# Reading the interface between a minibinder and a VRR-NUC domain protein

The starting design is a 75-residue minibinder that lays its second and third helices against a mostly helical surface of its target, a VRR-NUC domain-containing protein from Fusobacteriaceae.

Target sequence: MKETDIQAAIITYLGILENQGKVWFSRLNNIPPVNKGTDGKMVFRKLPRGCKKGIPDILIISKGRTIAMEVKTPTGKQSKEQKLVEESFKKQGQEYHVVRSLEDAIKVVGHVV

Starting design: MSEREFDRLERRAERAFEDARRRRARNPGIQDDIETLYKAFKRLAKSARSDGDFDEFRSQFRIFMDLLAELARAQ

On binder helix 2, Thr36 rests on target Ala8, Ala40 on target Asp5 and Leu44 on target Met1, while Arg43 forms a salt bridge with target Asp5. On helix 3, Ser59 hydrogen-bonds to target Glu103, and Ile63, Leu67, Glu70 and Leu71 cover a largely hydrophobic patch that includes target Tyr13, Ile16, Leu102, Ile106 and Val113.

Every structure here, and every gain, loss or tie, is a computed estimate rather than a measurement. Each mutant is made from the running best, initially the starting design, and mutations always refer to the binder.

## Helix 2 and the target's first helix

Problem: Is the R43M mutant worse at binding the target than the running best?

Solution: Yes, it is predicted to be worse. Binder Arg43 lies against target Met1, Lys2 and Asp5, and with methionine the binder cannot be placed reliably. The salt bridge to Asp5 probably outweighs any repulsion from Lys2. The starting design stays.

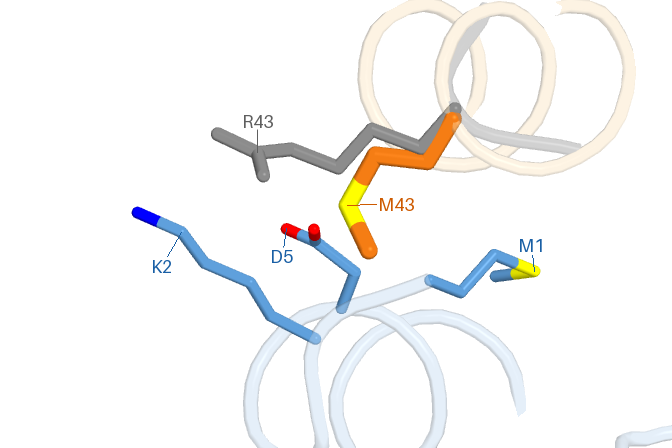
R43M laid onto the earlier pose, with the old side chain grey, the new one orange and target Met1, Lys2 and Asp5 blue. Throughout, dashed lines are the polar contacts of just the one model drawn; the discussion ignores those that don't recur across predictions.

Problem: A40M would impair recognition of the target. True?

Solution: Not true; predicted recognition improves greatly. Where alanine touches target Asp5, methionine spreads over target Ala8, Ala9 and Thr12, small residues that plausibly leave room for a long side chain. The pose also shifts: binder Asp33 meets target Ile16 and hydrogen-bonds to target Asn19, and binder Ser47 hydrogen-bonds to target Asp5. Binder Thr36 leaves target Ala8, and binder Arg43 moves away from the like charge of target Lys2. A40M is carried forward.

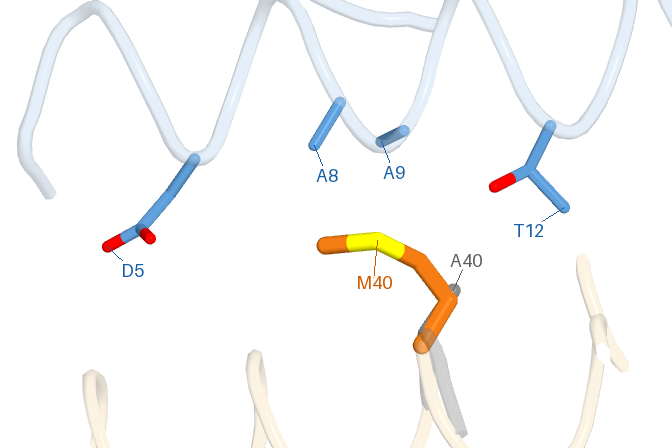
A40M with target Asp5, Ala8, Ala9 and Thr12, the old binder laid onto the new pose.

## Along helix 3

Problem: Comment on whether Q60E favours or disfavours binding to the target.

Solution: It is predicted to do neither. Glutamine and glutamate are similar in shape and both lean on target Met1, so the added charge seems to matter little in this setting. Gln60 stays.

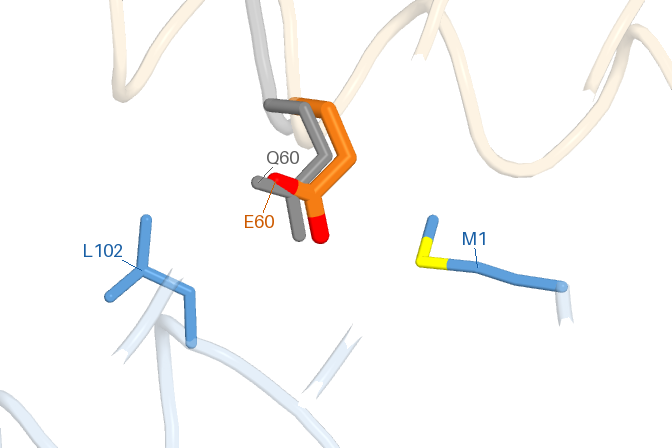
Q60E beside target Met1 and Leu102.

Problem: Good or bad for binding: E70A?

Solution: Very bad, by prediction. Binder Glu70 rests against target Val113, whereas the alanine mutant finds no dependable binding arrangement. Alanine removes both reach and negative charge, and this mutant alone cannot separate the two. Glu70 is retained.

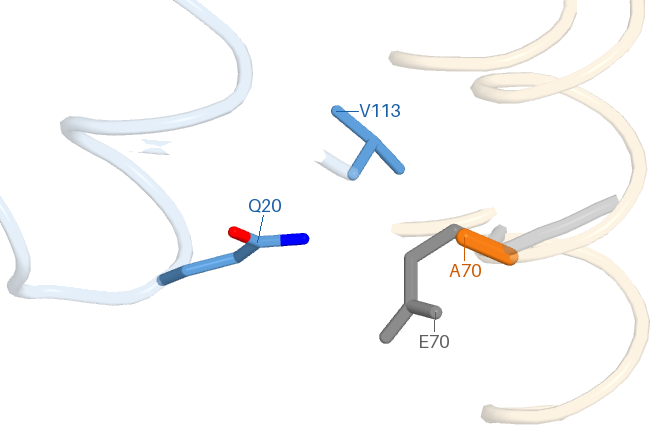
E70A laid onto the earlier pose, near target Gln20 and Val113.

Problem: Is the Q60T mutant an improvement over the running best for binding the target?

Solution: Yes, it is a predicted improvement. Glutamine sits against target Met1, while the shorter threonine only grazes it. No new contact explains the gain, though a compact side chain may be easier to accommodate here. Q60T joins A40M in the running best.

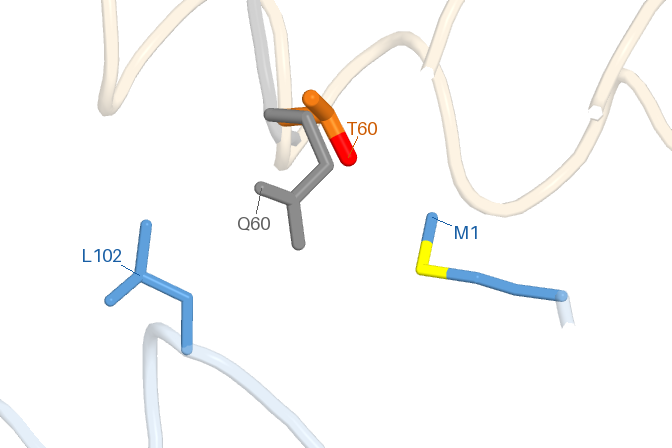
Q60T beside target Met1 and Leu102.

## The edge near target Asn19 and Gln20

Problem: Does the G29Q mutant bind the target less well than the running best?

Solution: No, it is computed to bind better. Binder Gly29 has no lasting target contact, but glutamine reaches target Asn19. On helix 3, Ile63 gains target Tyr13, Leu67 gains target Ile16, and Glu70 forms a salt bridge with target Lys22. Besides adding contact, replacing flexible glycine may steady helix 2. The running best now carries A40M/Q60T/G29Q.

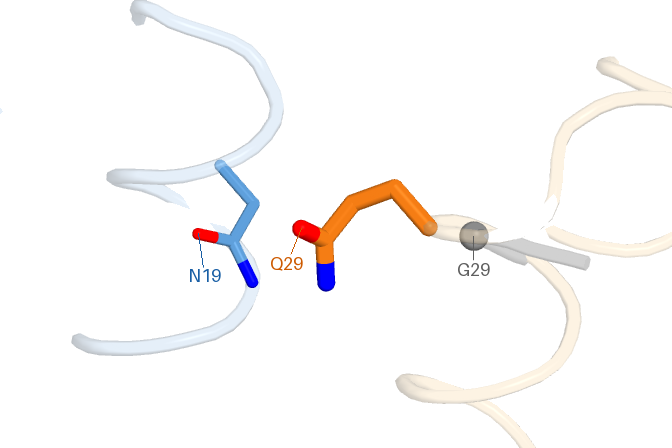
G29Q next to target Asn19.

Problem: True or false: A74L would impair recognition of the target.

Solution: True, predicted recognition suffers badly. Binder Ala74 makes no consistent contact, and leucine merely brushes target Gln20. Meanwhile binder Leu37, Ile63 and Glu70 lose target Ile16, Tyr13 and Lys22, respectively. Extra bulk at this polar edge may unsettle the fit while burying little surface. Ala74 stays.

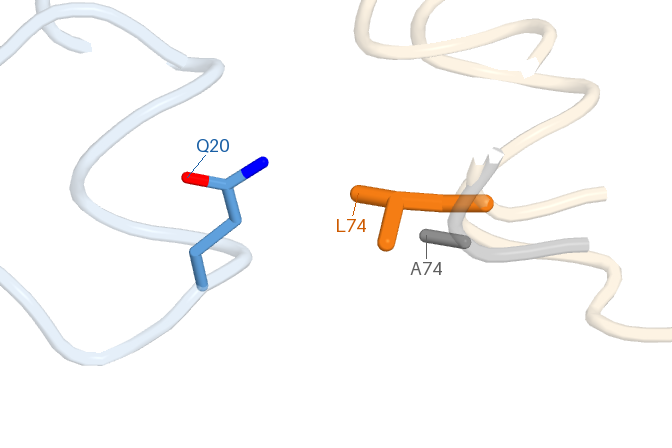
A74L next to target Gln20.

Problem: Does Q29E favour or disfavour binding to the target?

Solution: It disfavours binding in the model. Glutamate touches target Asn19 just as glutamine does, but binder Arg62 loses a salt bridge to target Glu103 and binder Ile63 leaves target Tyr13. A neutral amide may suit this spot better because binder Asp33 already puts a negative charge nearby. Gln29 is retained.

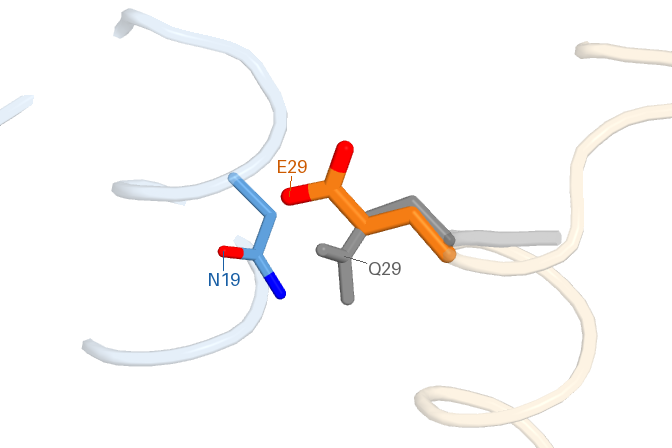
Q29E alongside target Asn19.

## The helical face and its surroundings

Problem: Does the M40E mutant improve on the running best for binding the target?

Solution: No, its predicted binding is on par. Glutamate keeps methionine's contacts with target Ala8 and Thr12 but drops Ala9. Binder Glu56 gains packing and a backbone hydrogen bond at target Met1, while binder Asp51 approaches the like-charged target Asp5 and binder Arg62 loses its bridge to target Glu103. These changes may cancel, and reach may matter more than hydrophobicity at position 40. Met40 stays.

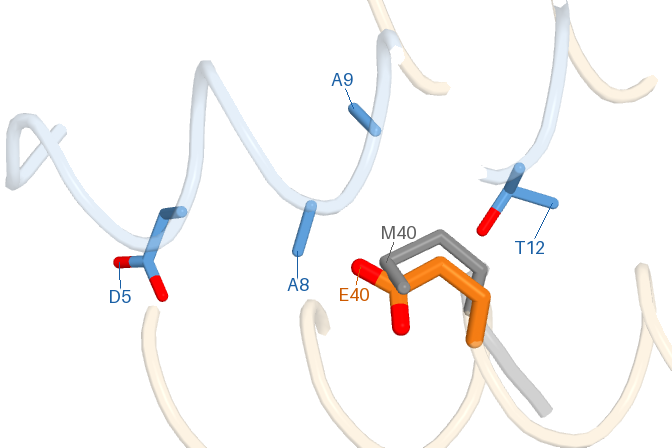
M40E among target Asp5, Ala8, Ala9 and Thr12.

Problem: Is the E70D mutant a step forward from the running best?

Solution: No, it is expected to bind about equally well. The shorter aspartate trades the salt bridge with target Lys22 for contact with target Val113, and binder Ile63 and Leu67 lose target Tyr13 and Ile16, respectively. Set beside E70A, this suggests that an acidic group matters more than that particular bridge. Glu70 remains.

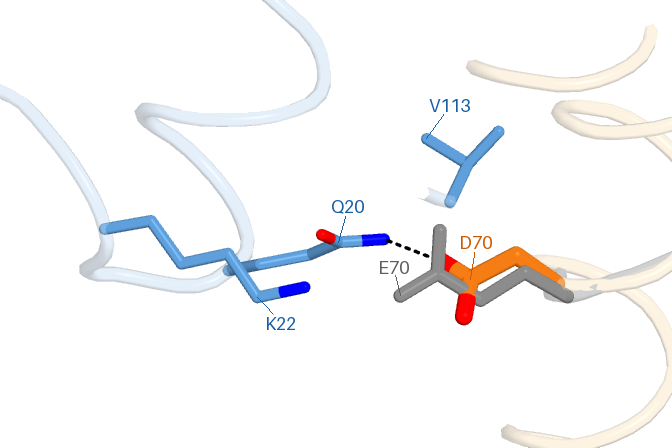
E70D with target Gln20, Lys22 and Val113.

Problem: Is the Q31A mutant a poorer binder than the running best?

Solution: No, the two are predicted to be equivalent. Neither glutamine nor alanine keeps in touch with the target from this helix 2 position, so there is presumably little to lose. Gln31 stays.

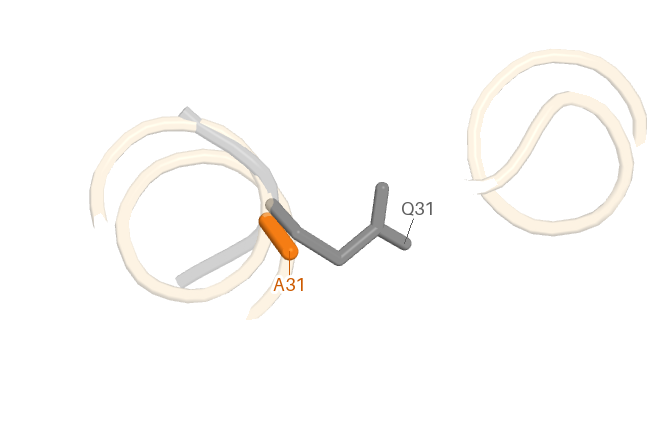
Q31A, with no target residue close enough to be drawn.

Problem: E56K would weaken recognition of the target. Is that so?

Solution: It is; modelled recognition weakens. Binder Glu56 skims target Met1, whereas lysine skims target Pro74. Farther along helix 3, Ile63, Leu67 and Glu70 lose target Tyr13, Ile16 and Lys22, respectively. The charge reversal may nudge the helix, although such faint local contacts do not establish a cause. Glu56 is retained.

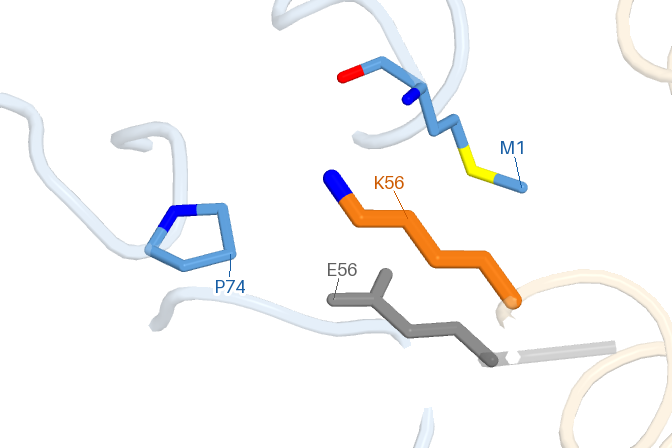
E56K with target Met1 and Pro74.

Problem: Comment on whether E70M helps or hinders binding to the target.

Solution: It hinders predicted binding severely. Methionine gives up the salt bridge to target Lys22 for glancing contact with target Ile16 and Gln20, and binder Ile63 loses target Tyr13. Since short alanine and long methionine both fare badly while aspartate holds level, negative charge is the likely requirement. Glu70 stays.

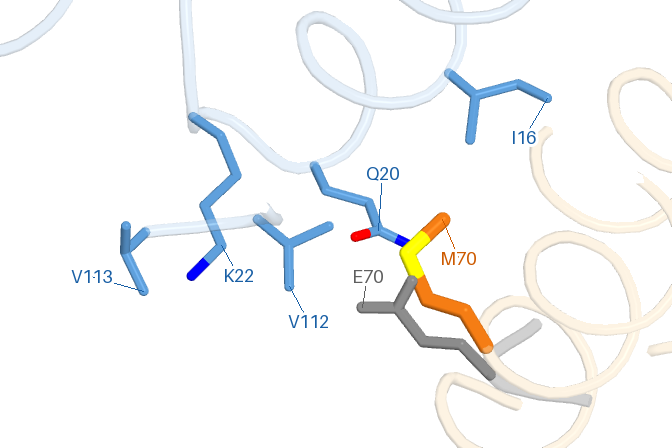
E70M among target Ile16, Gln20, Lys22, Val112 and Val113.

Problem: Is D66E good or bad for binding?

Solution: Neither, according to the prediction. Both acids rest on target Val113 from helix 3, and the extra methylene preserves the charge without finding a new partner. Asp66 remains.

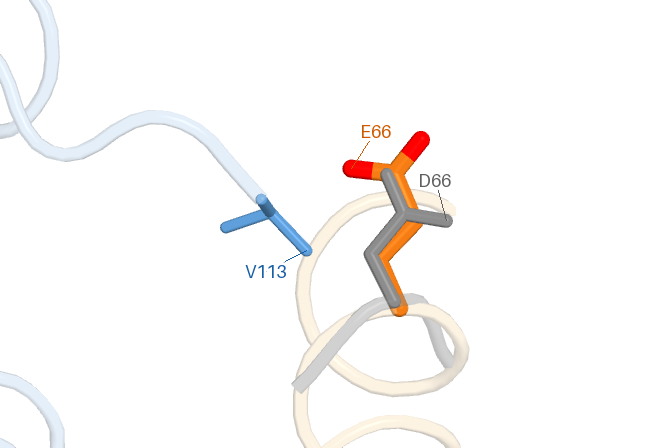
D66E beside target Val113.

## Around target Met1, Asp5 and Leu102

Problem: Is the L44Y mutant a better binder than the running best?

Solution: No, it is a large predicted step backward. Tyrosine keeps leucine's contacts with target Met1 and Asp5 and adds target Ala9, but binder Leu37 loses target Ile16 and binder Ile63 loses target Tyr13. The larger ring may act as a wedge, gaining a local contact at the expense of the wider fit. Leu44 stays.

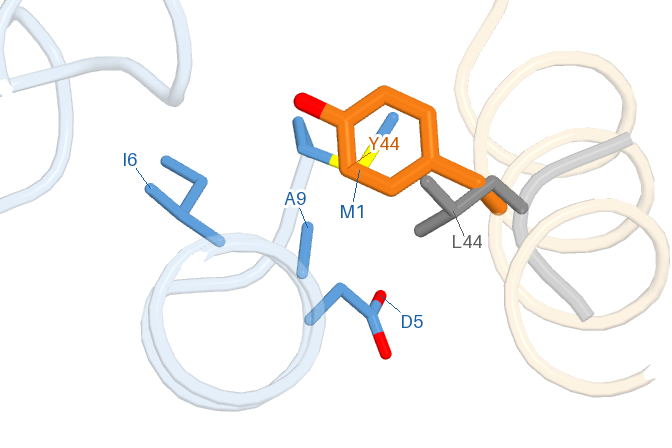
L44Y among target Met1, Asp5, Ile6 and Ala9.

Problem: Is the T60E mutant worse at binding the target than the running best?

Solution: Yes, it is computed to be far worse. Binder Thr60 only brushes target Met1, yet with glutamate no trustworthy placement emerges. A long acid may fit poorly near target Leu102 and Glu103. However, glutamate ties with glutamine in the earlier background, so charge alone is an unlikely explanation, and the penalty may depend on the rest of the design. Thr60 is retained.

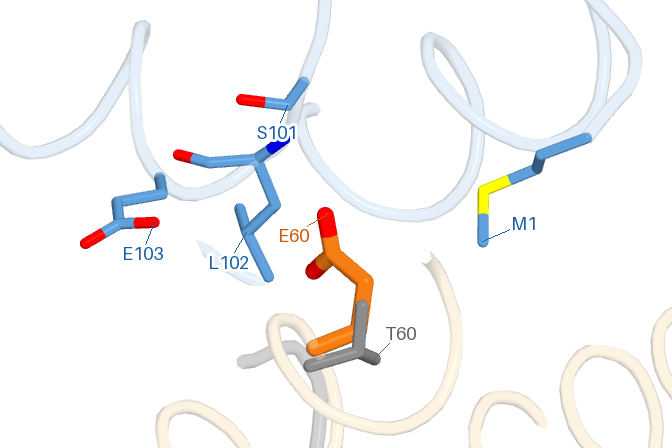
T60E laid onto the earlier pose, with target Met1, Ser101, Leu102 and Glu103.

Problem: D53A would impair recognition of the target. True?

Solution: Not true; predicted recognition holds steady. Either side chain in this binder loop just grazes target Met1. With alanine, binder Glu56 hydrogen-bonds to the Met1 backbone and binder Phe57 settles against the same residue, but these peripheral additions bring no evident benefit. Asp53 stays.

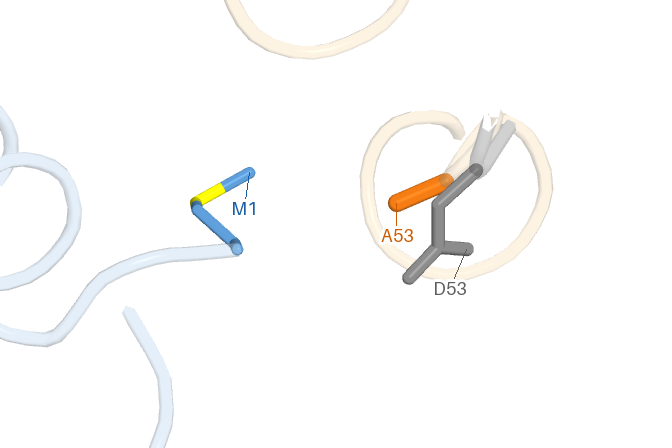
D53A near target Met1.

Problem: Consider whether I63F favours or disfavours binding to the target.

Solution: It is predicted to disfavour binding. Isoleucine nestles among target Tyr13, Leu102, Glu103 and Ile106, of which phenylalanine keeps only Glu103 and Ile106. Binder Glu56 gains target Met1, but binder Leu67 loses target Tyr13 and binder Glu70 loses its bridge to target Lys22. This patch apparently fits a branched aliphatic group better than a broad, flat ring. Ile63 remains.

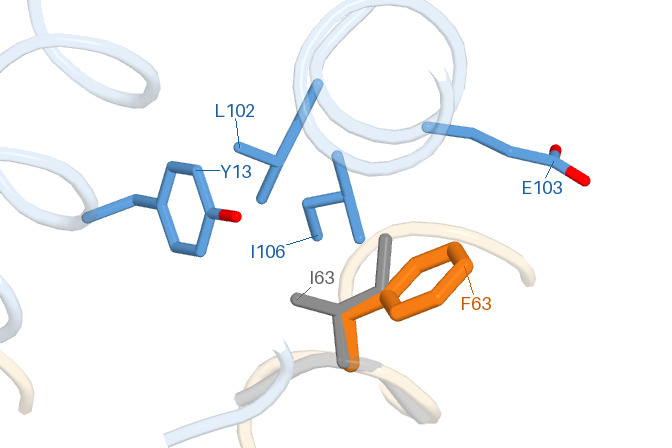
I63F among target Tyr13, Leu102, Glu103 and Ile106.

Problem: Good or bad for binding: S47N?

Solution: Neither good nor bad in the model. Serine's hydroxyl and asparagine's amide can each donate a hydrogen bond, and both bond to target Asp5, which probably accounts for the tie. A new hydrogen bond from binder Asp53 to the backbone of target Met1 does not tip the balance. Ser47 stays.

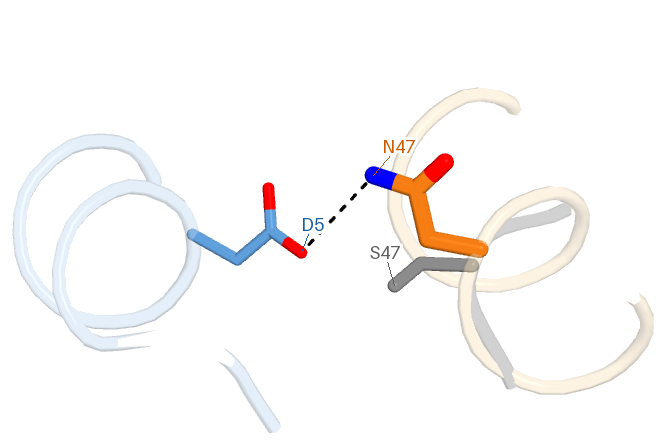
S47N beside target Asp5.

## The whole interface

The best design overall is G29Q/A40M/Q60T. It is predicted to bind far better than the starting design, and its interface is modelled with confidence.

Final design: MSEREFDRLERRAERAFEDARRRRARNPQIQDDIETLYKMFKRLAKSARSDGDFDEFRSTFRIFMDLLAELARAQ

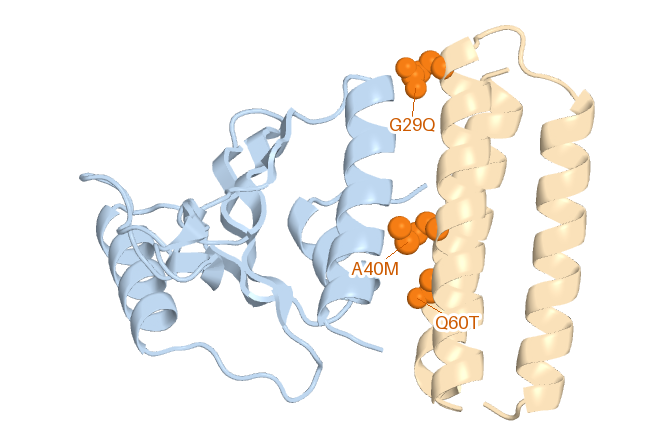
The final complex, with the target pale blue, the binder pale orange and the side chains of G29Q/A40M/Q60T as orange spheres.

On binder helix 2, the predictions favour a long side chain at position 40 to cover target Ala8 and Thr12, with methionine and glutamate serving about equally. They favour neutral Gln29 beside target Asn19, where binder Asp33 also hydrogen-bonds. Target Asp5 is well served by a positive Arg43 and a hydrogen-bond donor, serine or asparagine, at 47, with Leu44 packed alongside.

On helix 3, they favour compact threonine at 60, branched Ile63 in the hydrophobic patch, and either acid at 70. Binder Leu37, Leu67 and Leu71 gather on target Ile16, binder Phe64 meets target Leu102, and binder Arg62 pairs with target Glu103, although no mutant tests these positions directly. Positions 31, 53 and 66 tolerate the replacements tried.

The predictions argue against removing the charge at binder position 43 or 70, placing glutamate at 29 or 60, or placing lysine at 56. They also discourage aromatic bulk at 44 and 63 and leucine at 74, each of which costs contacts across the hydrophobic patch. Added size is favoured where a small residue leaves target surface within reach, as at 29 and 40, provided the rest of the interface can stay seated.